# Side-chain swaps in a minibinder against a bacterial DUF503 protein

Target, a bacterial DUF503 domain-containing protein: MIIGVCRMELHLPDRHSLKEKRHAVKSLKDRLRHGFNVSVAEVEAHELWQTAVLAAACVGVDRAYVNGVLDQLLHAVGRERDLELVRSQMEFV

Starting minibinder, 89 residues: METPEEVVREDFPDLEEGTRRQLAALARSEEEALRYALIFQYLFYLVQIAGARGESIEELARVRARLDAMPLEELAAAVEELRRRRAAQ

Predicted structure:
């Protein structure tokens, strides 16, 4: 069993309230869950409405599969037009 | 006797369906499914708790090795402790 985890720091420049941030983050999480075989959660709720941190985790039989899923997930996040992927970190165990 | 799929579905409702299916497909028994789901849940909670910017996830291999060596009852208790810590944040 291989587990991959990924932490993503996001900037949402067009969000002007915590409600708009929560809606945008929820929408993104739902799209990622539907598009990929991953678990997704928001990491630590912040008062900053233009910053979000997401965690994703994937499990599979081998590292190549898990890496492929998380890599495709990161590429999808990078193509989002209303947010910026500022930083990401990936680890496999 | 429950199948791996039934164990993961019933005992881990907070895990995404795709994740549960993968854990069940990897397991060869009910006990192995429970162990795999607990290890996954622990690591995912740990990453969520670690949540501040710049906090490293580099020690996960050391954590995984420790979880692999735990008796199942201790592992379940450890997962419950992290779940409480996450909820308190």
């Amino acid at each position: 069993m291989i587990i991959g985890v990924c932490r993503m720091e996001l900037h949402l420049p067009d969000r002007h309230s915590l409600k708009e941030k929560r809606h945008a983050v929820k929408s993104l999480k739902d799209r990622l869950r539907h598009g990929f075989n991953v678990s997704v959660a928001e990491v630590e709720a912040h008062e900053l409405w233009q910053t979000a941190v997401l965690a994703a985790a994937c499990v599979g039989v081998d590292r190549a599969y898990v890496n492929g899923v998380l890599d495709q997930l990161l590429h999808a996040v990078g193509r989002e037009r209303d947010l910026e992927l500022v930083r990401s970190q990936m680890e496999f165990v | 006797m429950e199948t791996p799929e039934e164990v993961v579905r019933e005992d881990f409702p907070d895990l995404e369906e795709g994740t549960r299916r993968q854990l069940a497909a990897l397991a060869r028994s009910e006990e192995e499914a429970l162990r795999y789901a607990l290890i996954f849940q622990y690591l995912f909670y740990l990453v969520q708790i670690a949540g501040a910017r710049g906090e490293s996830i580099e020690e996960l291999a050391r954590v995984r090795a420790r979880l692999d060596a735990m008796p199942l009852e201790e592992l379940a208790a450890a997962v419950e402790e992290l779940r409480r810590r996450r909820a308190a944040q």

The site lay mostly on the target's β-strands, where I3, V5, A41, A55, A57 and V59 formed a hydrophobic surface beside S39. Around it were polar target residues such as R33, Y65 and E91, along with the chain ends M1 and V93. The binder faced this surface with helices 2, 3 and 4 and nearby loops.

All structures and outcomes here were computed rather than measured, so real binding may differ. Each variant was compared with the parent sequence, meaning the best design up to that point.

## 1. F44D

In binder helix 3, F44 lay across target S39, V40, A41, A55 and A57. Swapping it for aspartate was inferior by the score.

D44 hydrogen-bonded to target S39 but gave up the ring's packing, and binder E16 and T19 lost contacts with that serine. A short, charged side chain was probably a poor match for this largely nonpolar patch. The swap was dropped.

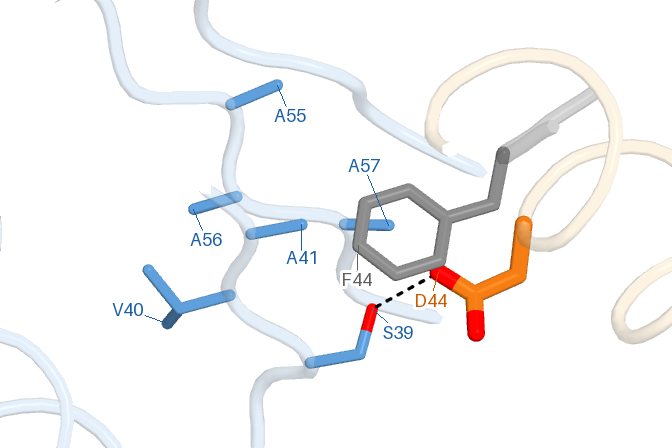
Binder swap F44D, with the old side chain in gray, the new one in orange, and target S39, V40, A41, A55, A56 and A57 in blue. Only one of the repeated predictions is pictured each time, with dashes for its possible hydrogen bonds; the description keeps to bonds found in a majority of the models.

## 2. I39V

Binder I39, also in helix 3, rested against target M1. Shortening it to valine made no clear difference to the score, and the parent sequence stayed as it was.

V39 still reached target M1, which suggested that the extra carbon of isoleucine added little to this contact.

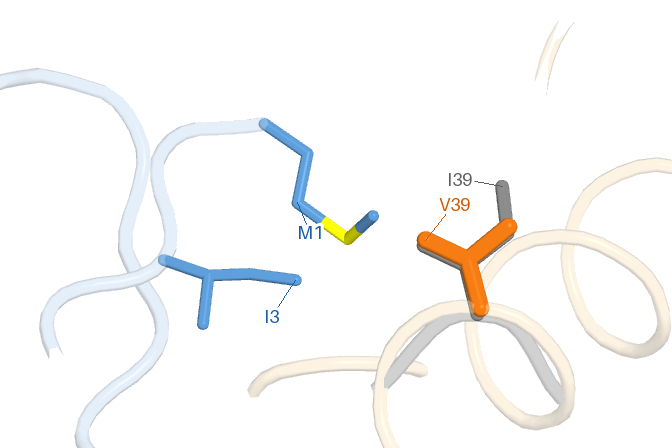
Binder swap I39V beside target M1 and I3.

## 3. F44Y

This variant added a hydroxyl to binder F44, the ring covering the target strands around A41 and A57. It came out level with the parent sequence and was not kept.

Y44 lay against target S39, A41 and A57 and hydrogen-bonded to the backbone of V40 and A41, but no longer packed against A55. The ring probably preserved the important coverage, while the new bonds may only have repaid the cost of taking the hydroxyl out of water.

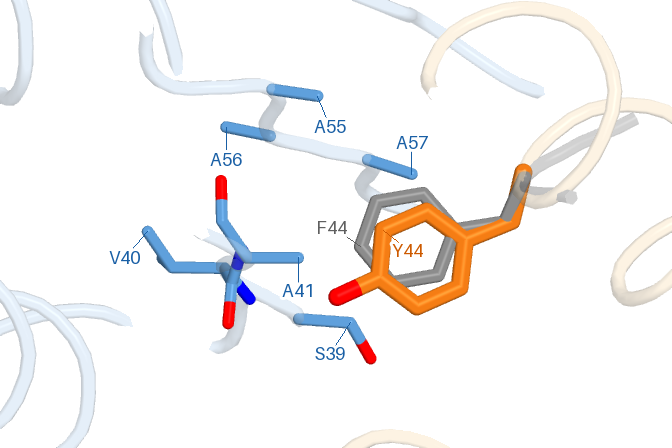
Binder swap F44Y over target S39 to A41 and A55 to A57.

## 4. I57E

In binder helix 4, I57 touched the polar target residues Q89 and E91. Glutamate in its place brought a predicted gain, and this variant became the parent sequence.

E57 formed a salt bridge with target R63, lay against E91 and F92, and hydrogen-bonded to the F92 backbone. Nearby, target R7 gained a hydrogen bond to the backbone of binder G51 and a salt bridge with binder E55. Removing a branched hydrophobic residue from this polar edge may have let the region settle, so the benefit need not have come from glutamate's own bonds.

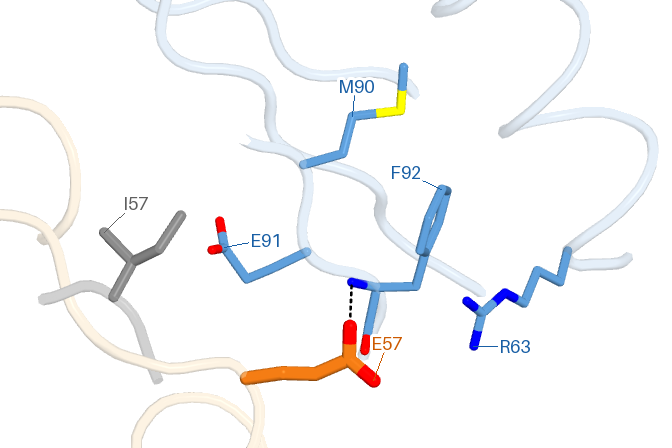
Binder swap I57E near target R63, M90, E91 and F92, with the old binder laid onto the new pose.

## 5. L43I

Binder L43 in helix 3 only grazed target I3 and V93. Its isomer isoleucine gave neither a predicted gain nor a loss, so leucine stayed.

I43 sat more firmly against target I3, and binder L60 picked up a contact with target V93. These modest adjustments were apparently too small to matter.

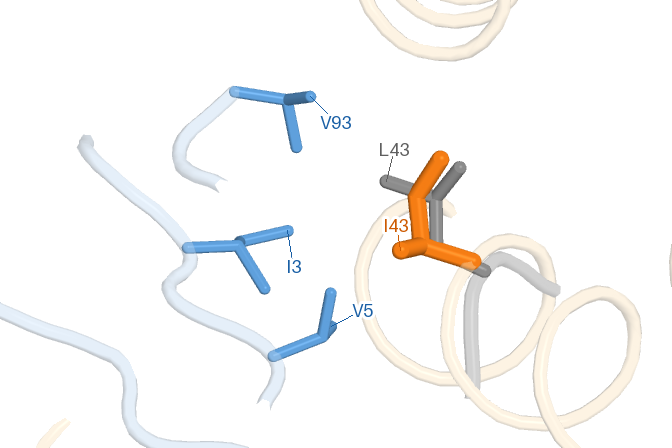
Binder swap L43I with target I3, V5 and V93.

## 6. F40G

From binder helix 3, F40 spanned target I3, S39, A57 and V59. Swapping it for glycine removed the side chain altogether. The variant was far inferior by the score and was discarded.

The binder could not be placed reliably on the target, so no new contacts could be read. Losing the ring probably emptied the middle of the interface, and the flexibility of glycine may also have weakened the helix.

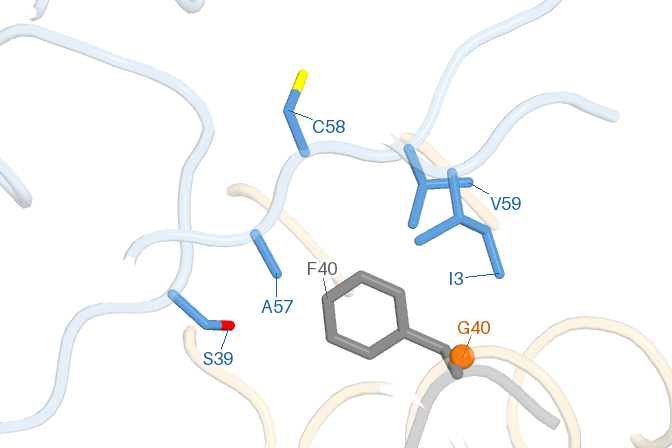
Binder swap F40G with target I3, S39, A57, C58 and V59.

## 7. F40M

Methionine, long and flexible, next replaced binder F40 on the patch between target I3 and V59. The result was a predicted loss, and the parent sequence kept F40.

M40 touched target I3 and A57 but missed S39 and V59, and the salt bridge from binder E57 to target R63 disappeared. A slender chain seemed unable to cover the same area as a flat ring.

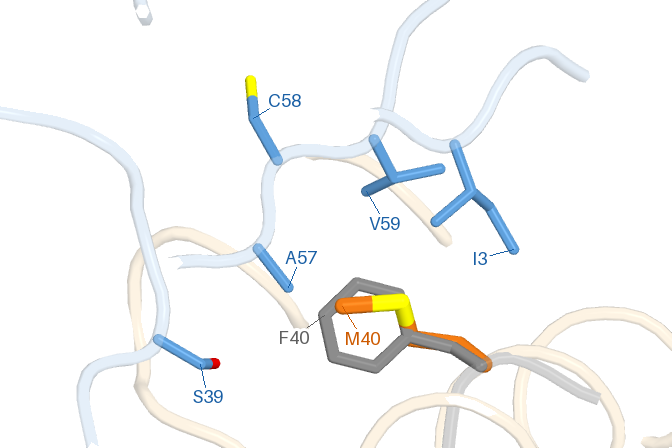
Binder swap F40M facing target I3, S39 and A57 to V59.

## 8. A52W

Binder A52 sat in the loop between helices 3 and 4, against target V53. With tryptophan there, the variant was inferior by the score and was set aside.

W52 contacted target V5, R7 and E91, and binder F40 and L43 gained packing too. However, target R7 lost its bonds to binder G51 and E55, and binder E57 came away from target E91. The bulky ring may have disturbed the loop's fit at a cost that the added contacts could not repay.

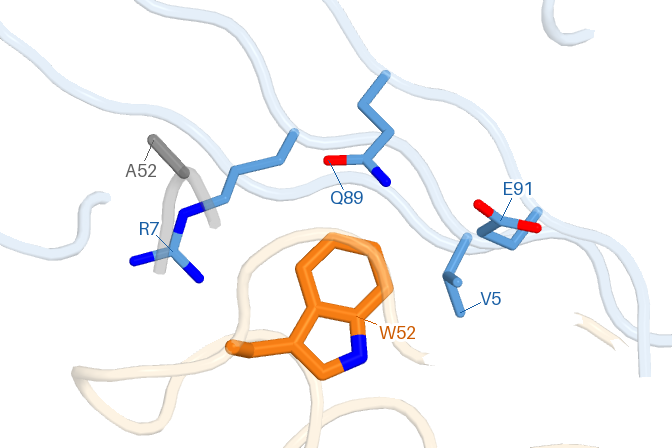
Binder swap A52W near target V5, R7, Q89 and E91, with the old binder superimposed on the new pose.

## 9. F40L

This swap put leucine where binder F40 met target I3, S39, A57 and V59. A predicted loss followed, leaving the parent sequence unchanged.

L40 held on to target I3 and V59 but not S39 or A57. Binder I39 also left target M1, although binder E16 and R64 gained contacts. Like methionine, leucine covered only part of the patch, suggesting that this position needed breadth as well as hydrophobicity.

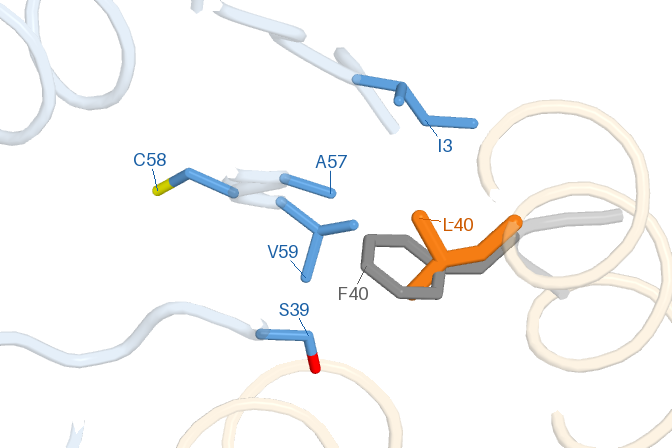
Binder swap F40L beside target I3, S39, A57, C58 and V59.

## 10. F44I

In the parent sequence, binder F44 now covered target S39 to A41 and A55 to A57. Isoleucine at this position proved inferior by the score and was not carried forward.

I44 made only glancing contact with target A57, while binder L60 gained one with target V93. The small alanines of this target patch probably left a gap that a shorter, β-branched side chain could not bridge.

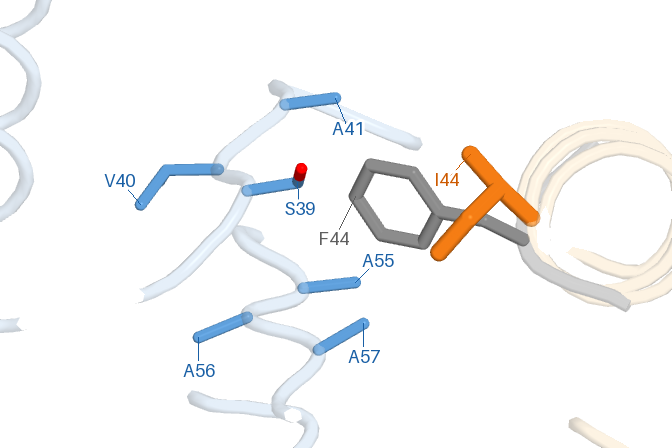
Binder swap F44I above target S39 to A41 and A55 to A57.

## 11. E55I

Binder E55, in the loop before helix 4, formed a salt bridge with target R7. The variant with isoleucine there was superior by the score and became the parent sequence.

I55 only brushed target R7 and E91, and the hydrogen bond from binder G51 to target R7 vanished along with the salt bridge. Farther away, binder E16 gained hydrogen bonds to target S39 and the V40 backbone, as did binder T19 to the target S39 backbone. The local contacts did not explain the gain, but a small shift in pose may have favored these distant bonds.

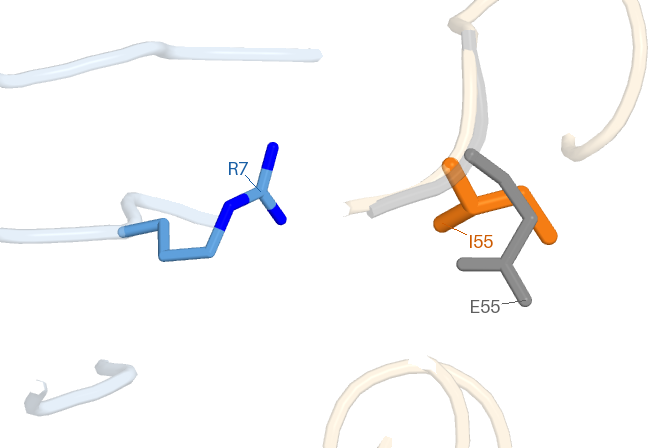
Binder swap E55I next to target R7.

## 12. E2R

Binder E2, in the N-terminal loop, had no lasting contact with the target. Reversing its charge with arginine produced a predicted gain, and the swap joined I57E and E55I in the parent sequence.

R2 made no stable target contact either, although binder Q22 gained a hydrogen bond to target N37. The contacts offered no direct explanation. An indirect effect on the binder's charge balance or pose was possible.

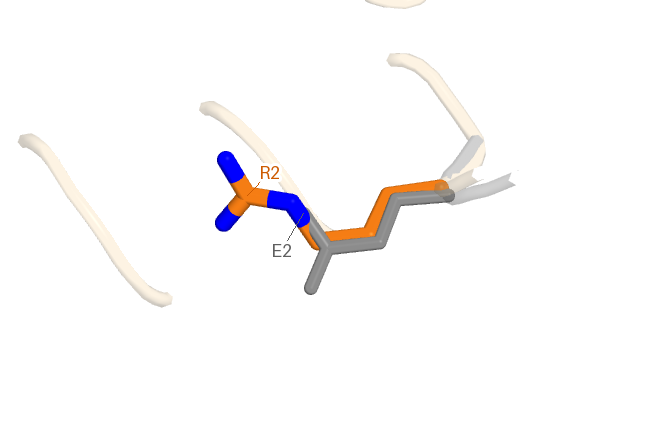
Binder swap E2R, with no target residue near enough to be drawn.

## 13. E57Q

By this stage, binder E57 lay against target E91 and F92 and hydrogen-bonded to the F92 backbone, without its earlier salt bridge. Glutamine, its uncharged counterpart, left the score essentially unchanged, and E57 was retained.

Q57 kept the backbone hydrogen bond but lost the packing. A negative charge therefore seemed unnecessary here.

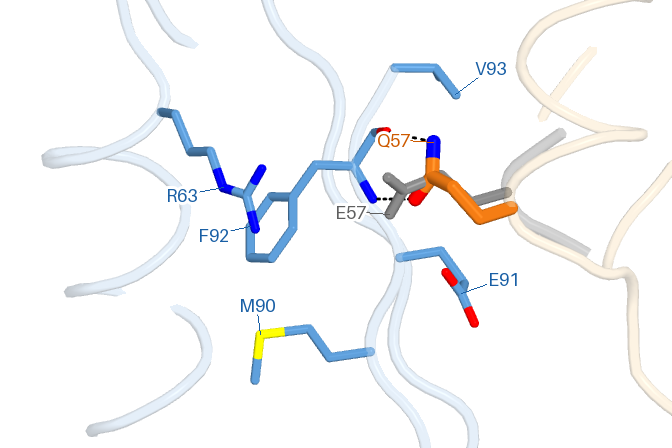
Binder swap E57Q with target R63 and M90 to V93.

## 14. F44V

Valine replaced binder F44 over the target strands bearing S39 to A41 and A55 to A57. This was a predicted loss, and the swap was rejected.

V44 scarcely reached target A57. Hydrogen bonds from binder E16, T19 and Q22 to target V40, S39 and N37, respectively, were lost, though binder R64 gained one to the target V93 backbone. As with isoleucine, the likely problem was too little reach and surface. Of the replacements tried, only aromatic tyrosine had matched phenylalanine.

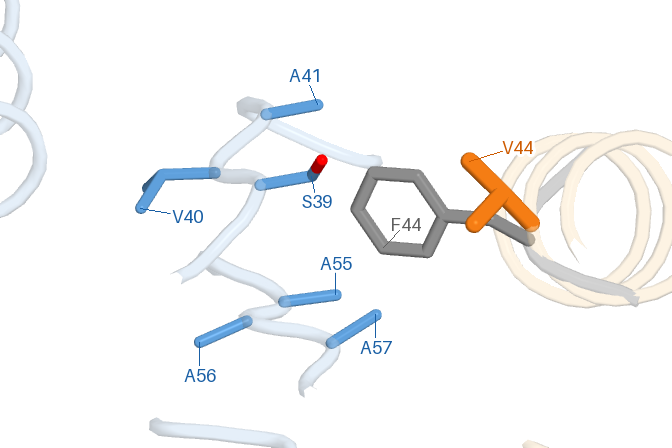
Binder swap F44V with target S39, V40, A41, A55, A56 and A57.

## 15. R21D

In binder helix 2, R21 hydrogen-bonded to target N37. The aspartate variant scored about the same as the parent sequence and was not adopted.

D21 had no persistent target partner. Binder Q22 traded its hydrogen bond with target N37 for one with the V59 backbone, while binder L26 lost contact with target V59. The bonds to target N37 appeared replaceable, as polar contacts at an interface rim often are.

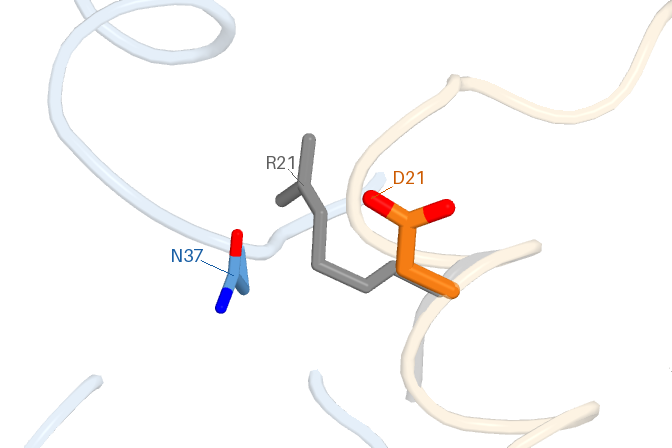
Binder swap R21D near target N37.

## 16. R64K

From binder helix 4, R64 reached both ends of the target chain, hydrogen-bonding to the M1 backbone and leaning on V93. Lysine brought no appreciable predicted change, so arginine remained.

K64 kept the contact with target V93 but not the hydrogen bond. Binder L26 and L60 lost packing against target M1 and V93, respectively, while binder Q22 bonded to the target V59 backbone. These changes may have been minor or may have offset one another.

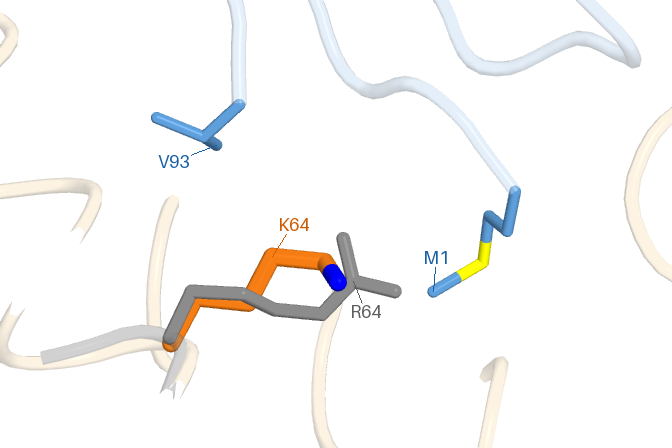
Binder swap R64K with target M1 and V93.

## 17. Y36I

Binder Y36 in helix 3 lay against target M1. Swapped for isoleucine, it gave a variant on a par with the parent sequence, which was left as it was.

I36 still touched target M1, although binder L26 no longer did, and binder Q22 gained a hydrogen bond to the target V59 backbone. Nonpolar contact seemed sufficient here, with or without a ring.

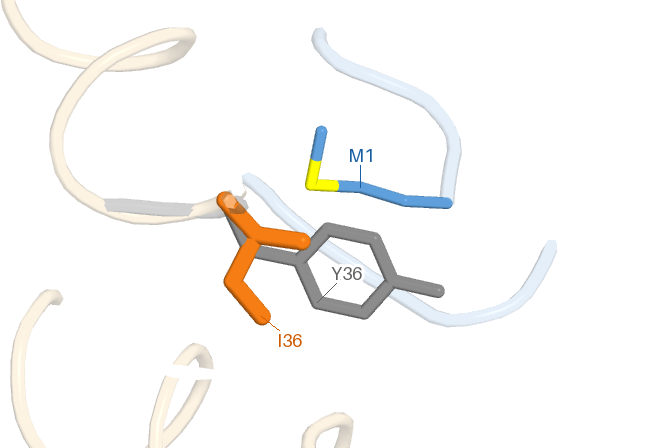
Binder swap Y36I beside target M1.

## 18. E57A

This swap trimmed binder E57, which contacted target E91 and F92 and bonded to the F92 backbone, down to alanine. The score hardly moved, and the swap was not kept.

A57 merely skimmed target E91. Binder R64 gained a hydrogen bond to the target V93 backbone, and binder Q22 lost its packing against target N37. Together with E57Q, this suggested that the earlier gain owed more to removing isoleucine, although the parent sequence had changed in between.

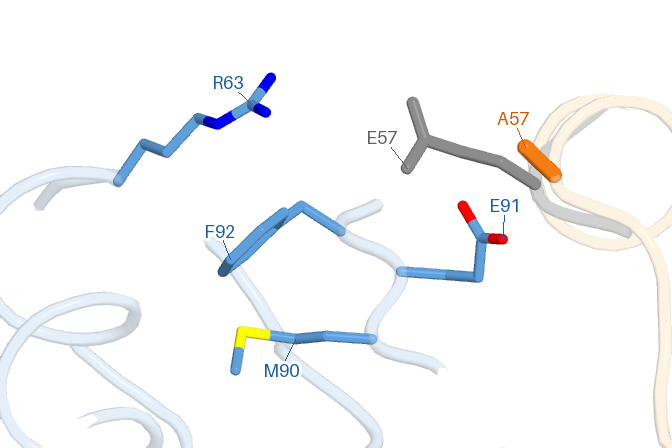
Binder swap E57A near target R63, M90, E91 and F92.

## The best design and what the predictions favored

The best design overall was variant 12, carrying E2R, E55I and I57E. It was far superior to the start by the score, and its interface was predicted with confidence.

Final sequence: MRTPEEVVREDFPDLEEGTRRQLAALARSEEEALRYALIFQYLFYLVQIAGARGISEEELARVRARLDAMPLEELAAAVEELRRRRAAQ

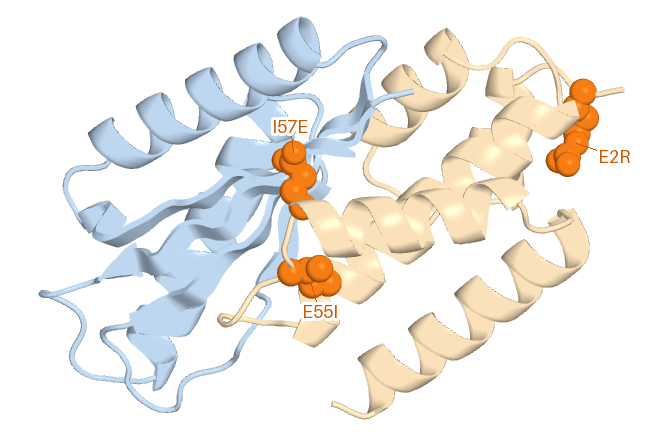
The whole final complex, with the target in pale blue, the binder in pale orange and the side chains that differ from the start as orange spheres.

Above all, the predictions favored aromatic rings from binder helix 3 on the target's hydrophobic strands. Binder position 40 did best with phenylalanine, spanning target I3, S39, A57 and V59. Position 44 accepted phenylalanine or tyrosine over the neighboring alanine-rich patch. Around this core, binder L23 and L26 covered target V59, and binder E16 and T19 made polar bonds in the region of target R33, S39 and V40, although none of these supporting positions was varied.

The rim was more permissive. Binder positions 36, 39 and 43 tolerated the other hydrophobic residues tried, 64 accepted lysine, and 21 accepted a charge reversal. The predictions favored a polar or small residue at binder position 57 and, for less clear reasons, isoleucine at 55 and arginine at 2 over glutamate. They argued against tryptophan at binder position 52, against aspartate or a β-branched residue at 44, and against giving up the ring at 40, most strongly for glycine.